Side-chain swaps in a minibinder against a bacterial methyltransferase

Our target was a bacterial methylated-DNA--protein-cysteine methyltransferase.

Target sequence: MREYKSNKKNIIATTVIQTPLGDMFAASTKNGICMLNYYDQRKEKTQKELEKMKKFFNADIIPAHNKYFEVLQKELKEYFEKKRENFTVPLQLVGTPFQQSVWKILQLIPYGETISYLDEAKLLKNEKAVRAVANANGRNPISIIIPCHRVIASGGKIGGYSSGIDKKIELLKLENSYSYDIIA

Starting binder sequence: MNFLEGTYDLRDMSEEDIREFLRSLAQILSGGKLSPEETEEFIREYMEAFLFLREIKKRRRER

Predicted starting complex, target first:
């Protein structure tokens, strides 16, 4: 008996965007940007996350133009030129309810400001979950736009960054929020 | 006013400014798919967090 259901799959468009910090891999659905990662240090992790998104959306992954990539590229260029502090490109977050709550809280942190992981956990009304919050930060699928780089360790220490501490430092310097008292 | 297109200081924002910021953020995070009721719920949920963040930053500057 033939299936009457469509075999059409959704589409996850992909591209590579050049930035002053290196090439970034971007992915988008019809609803918004779902991935933005540094290409050079995260190839295997990016591939694994793409496979999760492929399954989640029941989608084909296709290198293709996407209207959100035009907005993203423009806004990233403006950000690195210090002409933009906030992003307006639509996002589509893929993650657990807890992960999404962490990533949404990150969006409240203004350009040029930092908070601690403990502060972040307190914003989530779950100050006992600092380790879980830090883990969710490391799982951030949309670098820069979801500003996990604005969260630092207690005592002014830089903390971790999934794509390397050097990139975190450069982003904080760009935003004028890197203190020479911050210890790498 | 669209705060996502410009620069802002947490301490200078009125409650209405914060609501407009959160409304814009809700649209970005949902791809514009939230109903008015869902948008108001988002604003209510994140208003408390925003005000707490403002208190954190205020106390740090006063030290």

All structures and binding outcomes here came from computation, and none was measured.

1. With F52->L, the predicted affinity of the binder for the target fell sharply. In the starting design, F52 sat on the binder's second helix and rested against target K122 and L123. With leucine there, the binder could not be placed reliably. Leucine is hydrophobic too, so the size and flat face of the ring may have been what mattered. The starting design remained the running best.

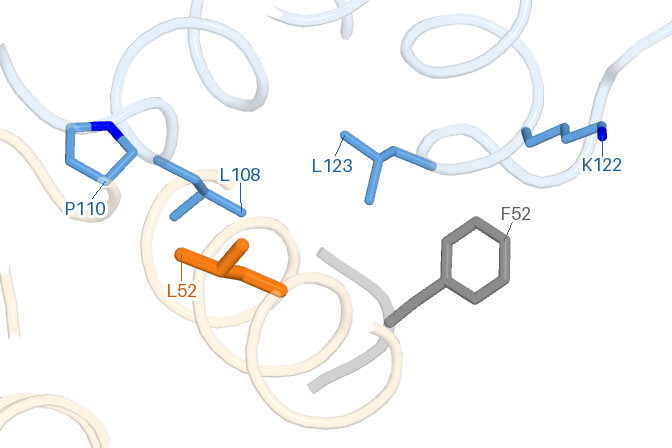
F52->L overlaid on the earlier pose, with the old side chain in gray, the new one in orange, and target L108, P110, K122 and L123 in blue. These views use one predicted model apiece and draw its polar contacts as dashes; the text follows the consensus of the predictions, so the two can differ.

2. Computed against the running best, L22->R came out strongly negative for binding. L22, on the binder's first helix, had only grazed target L108, yet the arginine design found no dependable binding position. A long, charged side chain may have disturbed hydrophobic packing there, possibly within the binder itself.

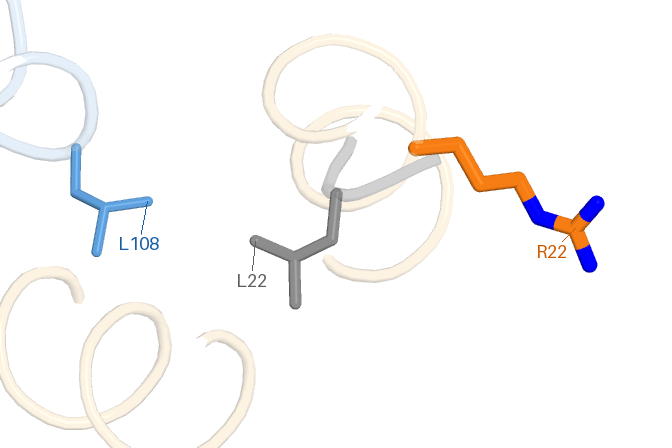
L22->R beside target L108.

3. Next came the binder carrying K33->L, which was predicted to bind far less well than the running best. K33 lay in a binder loop, in faint contact with target N31, and after the swap the arrangement of the complex was uncertain. So light a contact did not explain so large a loss.

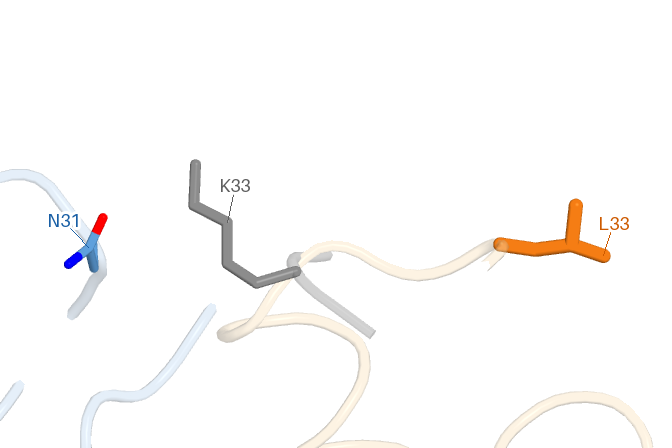
K33->L overlaid on the earlier pose, near target N31.

4. The G31->A design, modelled with the target, was seemingly a much weaker binder. The binder's G31, in the same loop, had brushed target N31, P90 and L91; with alanine, no convincing complex emerged. Glycine allows tight turns and close approaches, and even a methyl group may have interfered.

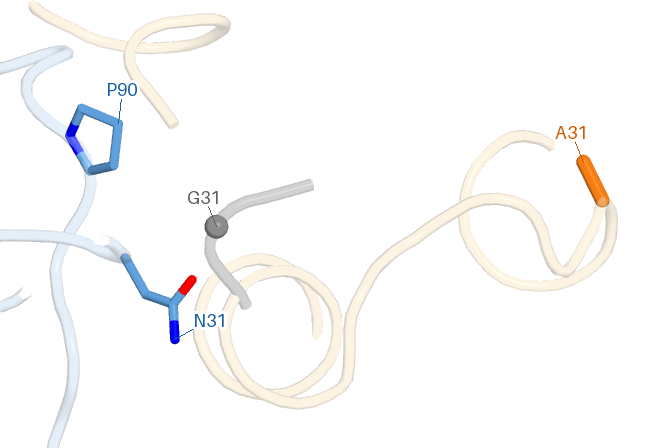
Binder swap G31->A overlaid on the earlier pose, near target N31 and P90.

5. With E48->F, predicted affinity dropped steeply. E48, on the binder's second helix, had lain against target K125 and formed a salt bridge with it. Phenylalanine has no charge to offer that lysine, and the model could not say with confidence where this design sat.

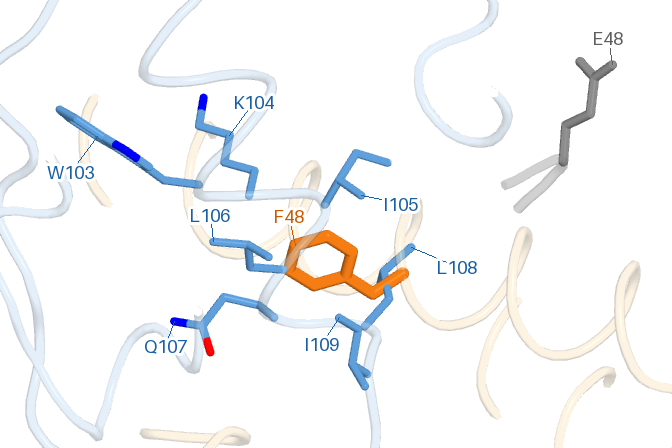
E48->F overlaid on the earlier pose, with the target stretch from W103 to I109.

6. For E48->I, the computed comparison with the running best was heavily unfavorable to binding. Again the binder lacked a reliable placement. An aromatic and a branched hydrophobic residue had now fared alike, suggesting that the shared problem was losing the charge that paired with target K125.

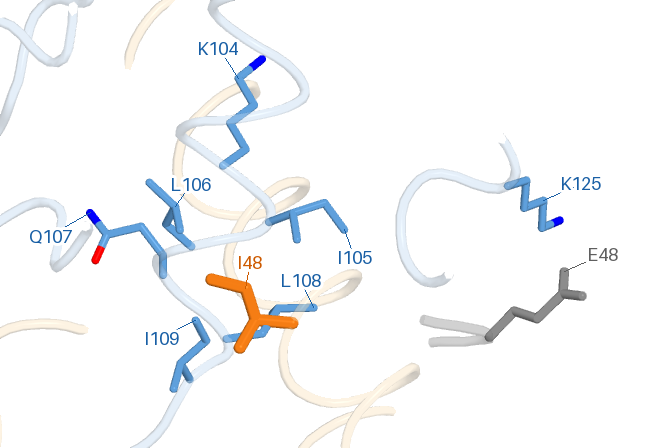
E48->I overlaid on the earlier pose, with target K104 through I109 and K125.

7. The binder carrying A49->V fell far short of the running best in predicted binding. A49, on the second helix, had just reached target I105, L108 and L123. Valine might have filled out that hydrophobic contact, but it gave no well-defined complex. Its branched side chain may have been too bulky, and it also suits a helix less well than alanine.

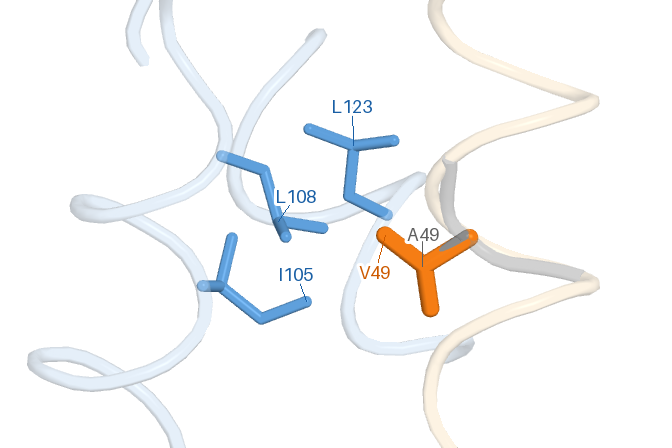
A49->V overlaid on the earlier pose, among target I105, L108 and L123.

8. Modelled in the complex, the L29->N design appeared to be a much stronger binder. L29, on the binder's first helix, had leaned on target L93 and K104. Asparagine gave up L93, kept K104 and added a hydrogen bond to target Q107. A small amide that could pair with the glutamine probably suited this partly polar patch better. This design became the running best.

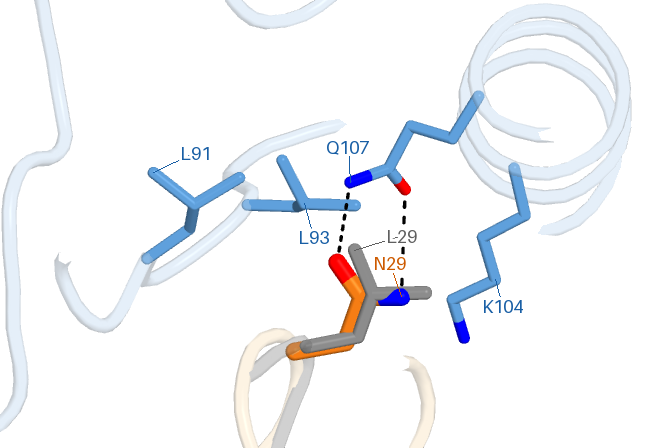
L29->N among target L91, L93, K104 and Q107.

9. With L22->E added to that design, predicted affinity fell a long way. The light touch of leucine on target L108 gave way to no consistent contact, and the binder shifted. Its Q27 gained hydrogen bonds to the backbone of target F87 and V89 and settled against L91, while its L4 and G6 lost target N86 and its T7 lost target E85. Both charges had now fared badly at position 22, which suggested a need for a hydrophobic side chain.

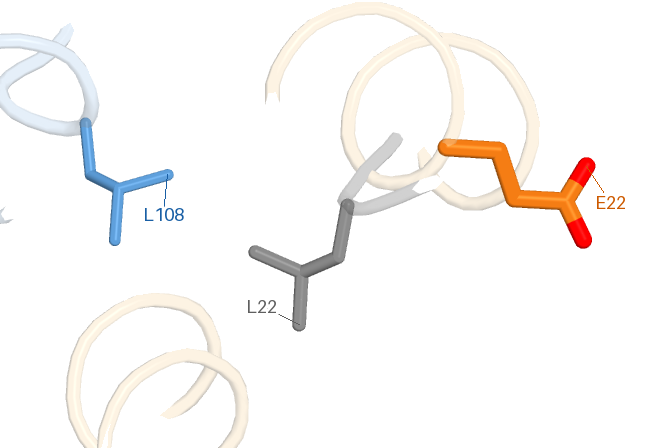
L22->E beside target L108.

10. Computed against the running best, K57->L was positive for binding. K57, on the binder's second helix, had lain along target E113, with a salt bridge to it and a hydrogen bond to the backbone of target T114. Leucine lost those polar links but lay against both P110 and E113. Elsewhere, binder R60 regained a hydrogen bond to the T114 backbone seen in the starting design, and binder Y8 left target P110. Nonpolar contact with the proline, with R60 serving the backbone, may have outweighed the losses. The running best now carried L29->N/K57->L.

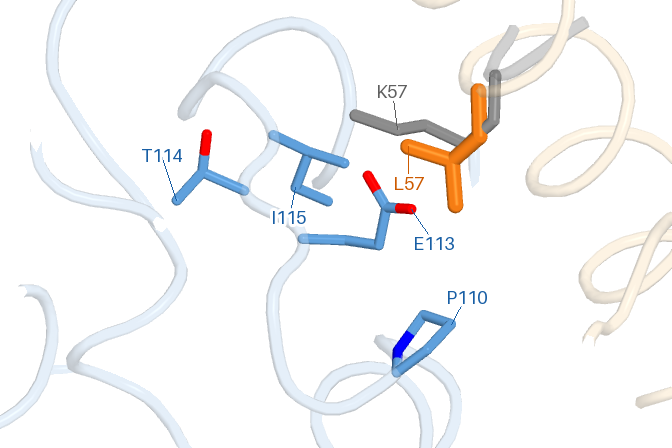
K57->L with target P110, E113, T114 and I115.

11. The binder carrying L4->F underperformed the running best in predicted binding. L4, in the binder's opening loop, had rested on target N86. Phenylalanine met target K104 instead, with the binder docked differently. The larger ring may have fitted the original site poorly, and leucine stayed.

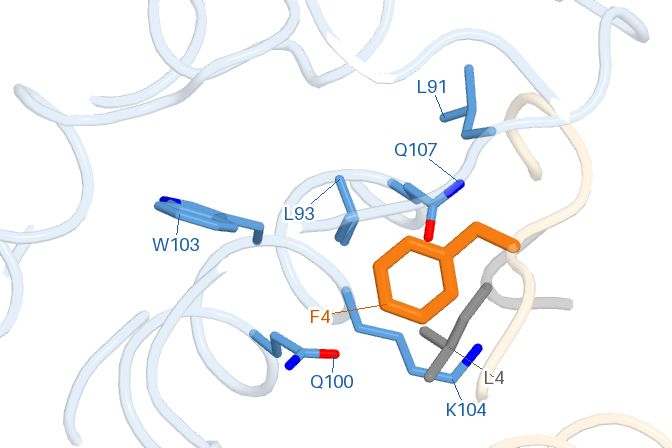
L4->F, with the earlier binder overlaid on the variant's pose, near target L91, L93, Q100, W103, K104 and Q107.

12. The T7->S design, as modelled, seemed about the same as a binder. In the running best, T7 of the opening loop sat against target E85. Serine made a hydrogen bond to that glutamate, and binder I56 picked up contact with target L123. Either small hydroxyl side chain apparently served, and the swap was not carried forward.

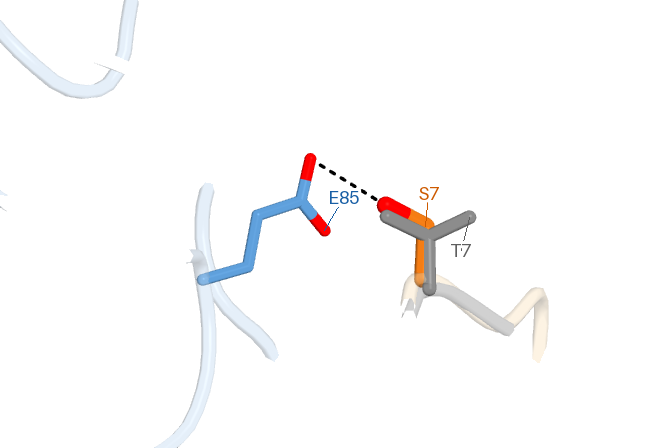
T7->S beside target E85.

13. With A49->V, now on the L29->N/K57->L background, predicted affinity fell sharply. Where alanine had skimmed target I105, L108 and L123, valine pressed on K122 and L123, but in a different binding arrangement. Valine had thus done badly on both backgrounds, consistent with there being little spare room beneath this part of the binder's second helix.

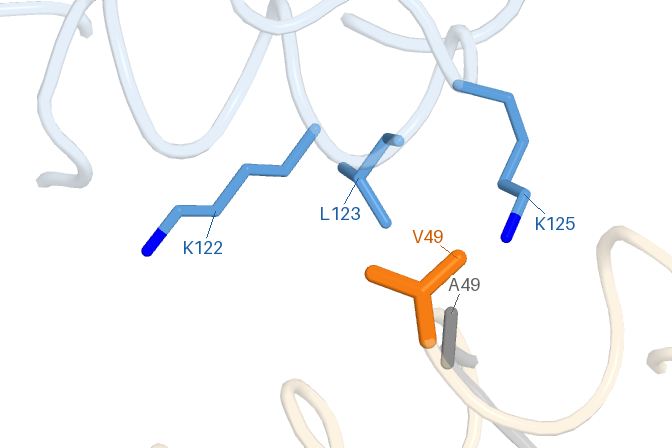
A49->V, with the earlier binder overlaid on the variant's pose, near target K122, L123 and K125.

14. Set against the running best, K33->Y was essentially flat for computed binding. By this stage the binder's loop lysine had a hydrogen bond to target N31, whereas tyrosine made no lasting contact, so that bond looked dispensable. The contacts did not explain why leucine had been so costly here, though that swap was made on a different background. Lysine was kept.

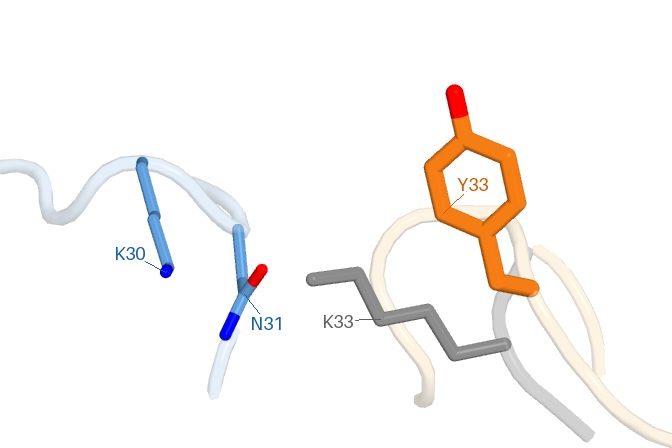
K33->Y near target K30 and N31.

15. The binder carrying N29->F was predicted to bind less well than the running best. Its first helix lost the hydrogen bond to target Q107, and the ring lay against target S101 and L124 in another docking arrangement. Asparagine had now bettered both leucine and phenylalanine, supporting the idea that a compact polar partner mattered more here than hydrophobic bulk.

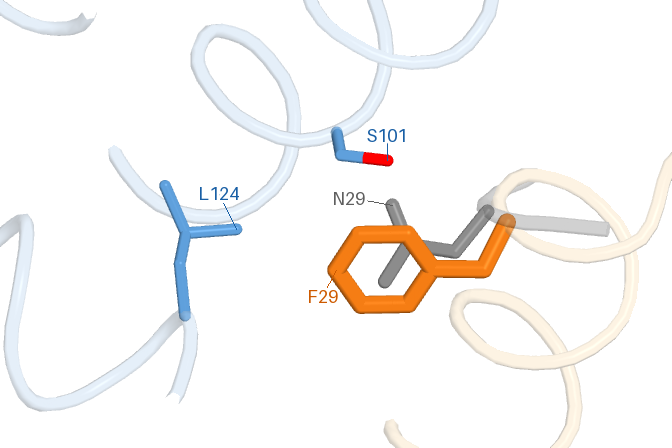
N29->F, with the earlier binder overlaid on the variant's pose, near target S101 and L124.

The best design overall was L29->N/K57->L. It was predicted to bind far better than the starting design, and its interface was modelled with confidence.

Final binder sequence: MNFLEGTYDLRDMSEEDIREFLRSLAQINSGGKLSPEETEEFIREYMEAFLFLREILKRRRER

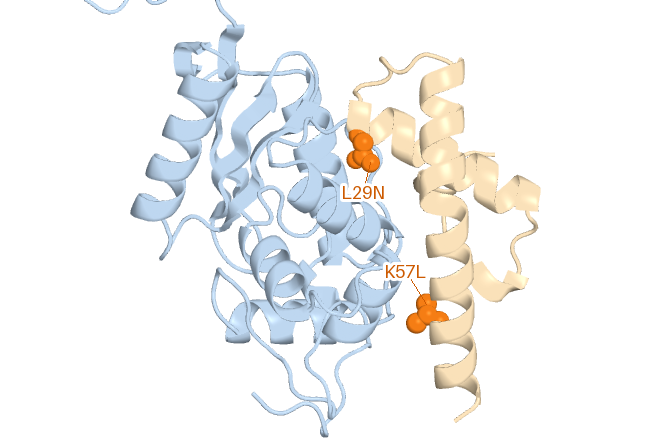
The whole final complex, with the target in pale blue, the binder in pale orange, and the side chains from L29->N/K57->L as orange spheres.

So what did this target want from a binder? On the binder's first helix, the predictions favored asparagine at 29, hydrogen bonded to target Q107. Beside it, binder L25 also met Q107, and binder I28 lay against target T88 and L91, pairing backbone to backbone with the latter. Neither neighbor was varied, so their roles rested on the modelled contacts alone.

On the second helix, the predictions favored an acidic residue at 48 for target K125, a small alanine at 49, an aromatic ring at 52 against target K122 and L123, and leucine over lysine at 57, by target P110 and E113. Salt bridges had to be judged individually, since the one at 48 appeared important while the one at 57 could be traded away. Binder F42, Y46, L53 and I56, also unvaried, extended the packing over target K104, I105, L108, L123 and D119, and binder R60 reached the target backbone at T114. In the opening loop, leucine at 4 was preferred by target N86, and threonine or serine at 7 suited target E85.

The predictions argued against a charge at binder position 22, large hydrophobic residues at 29, hydrophobic replacements at 48, leucine at 52, and extra bulk at 4, 31 or 49. Leucine at 33 was also disfavored, at least on the starting background. Binder L22, G31 and A49 made only marginal contact with the target, yet the predictions strongly favored keeping each over the swaps tried.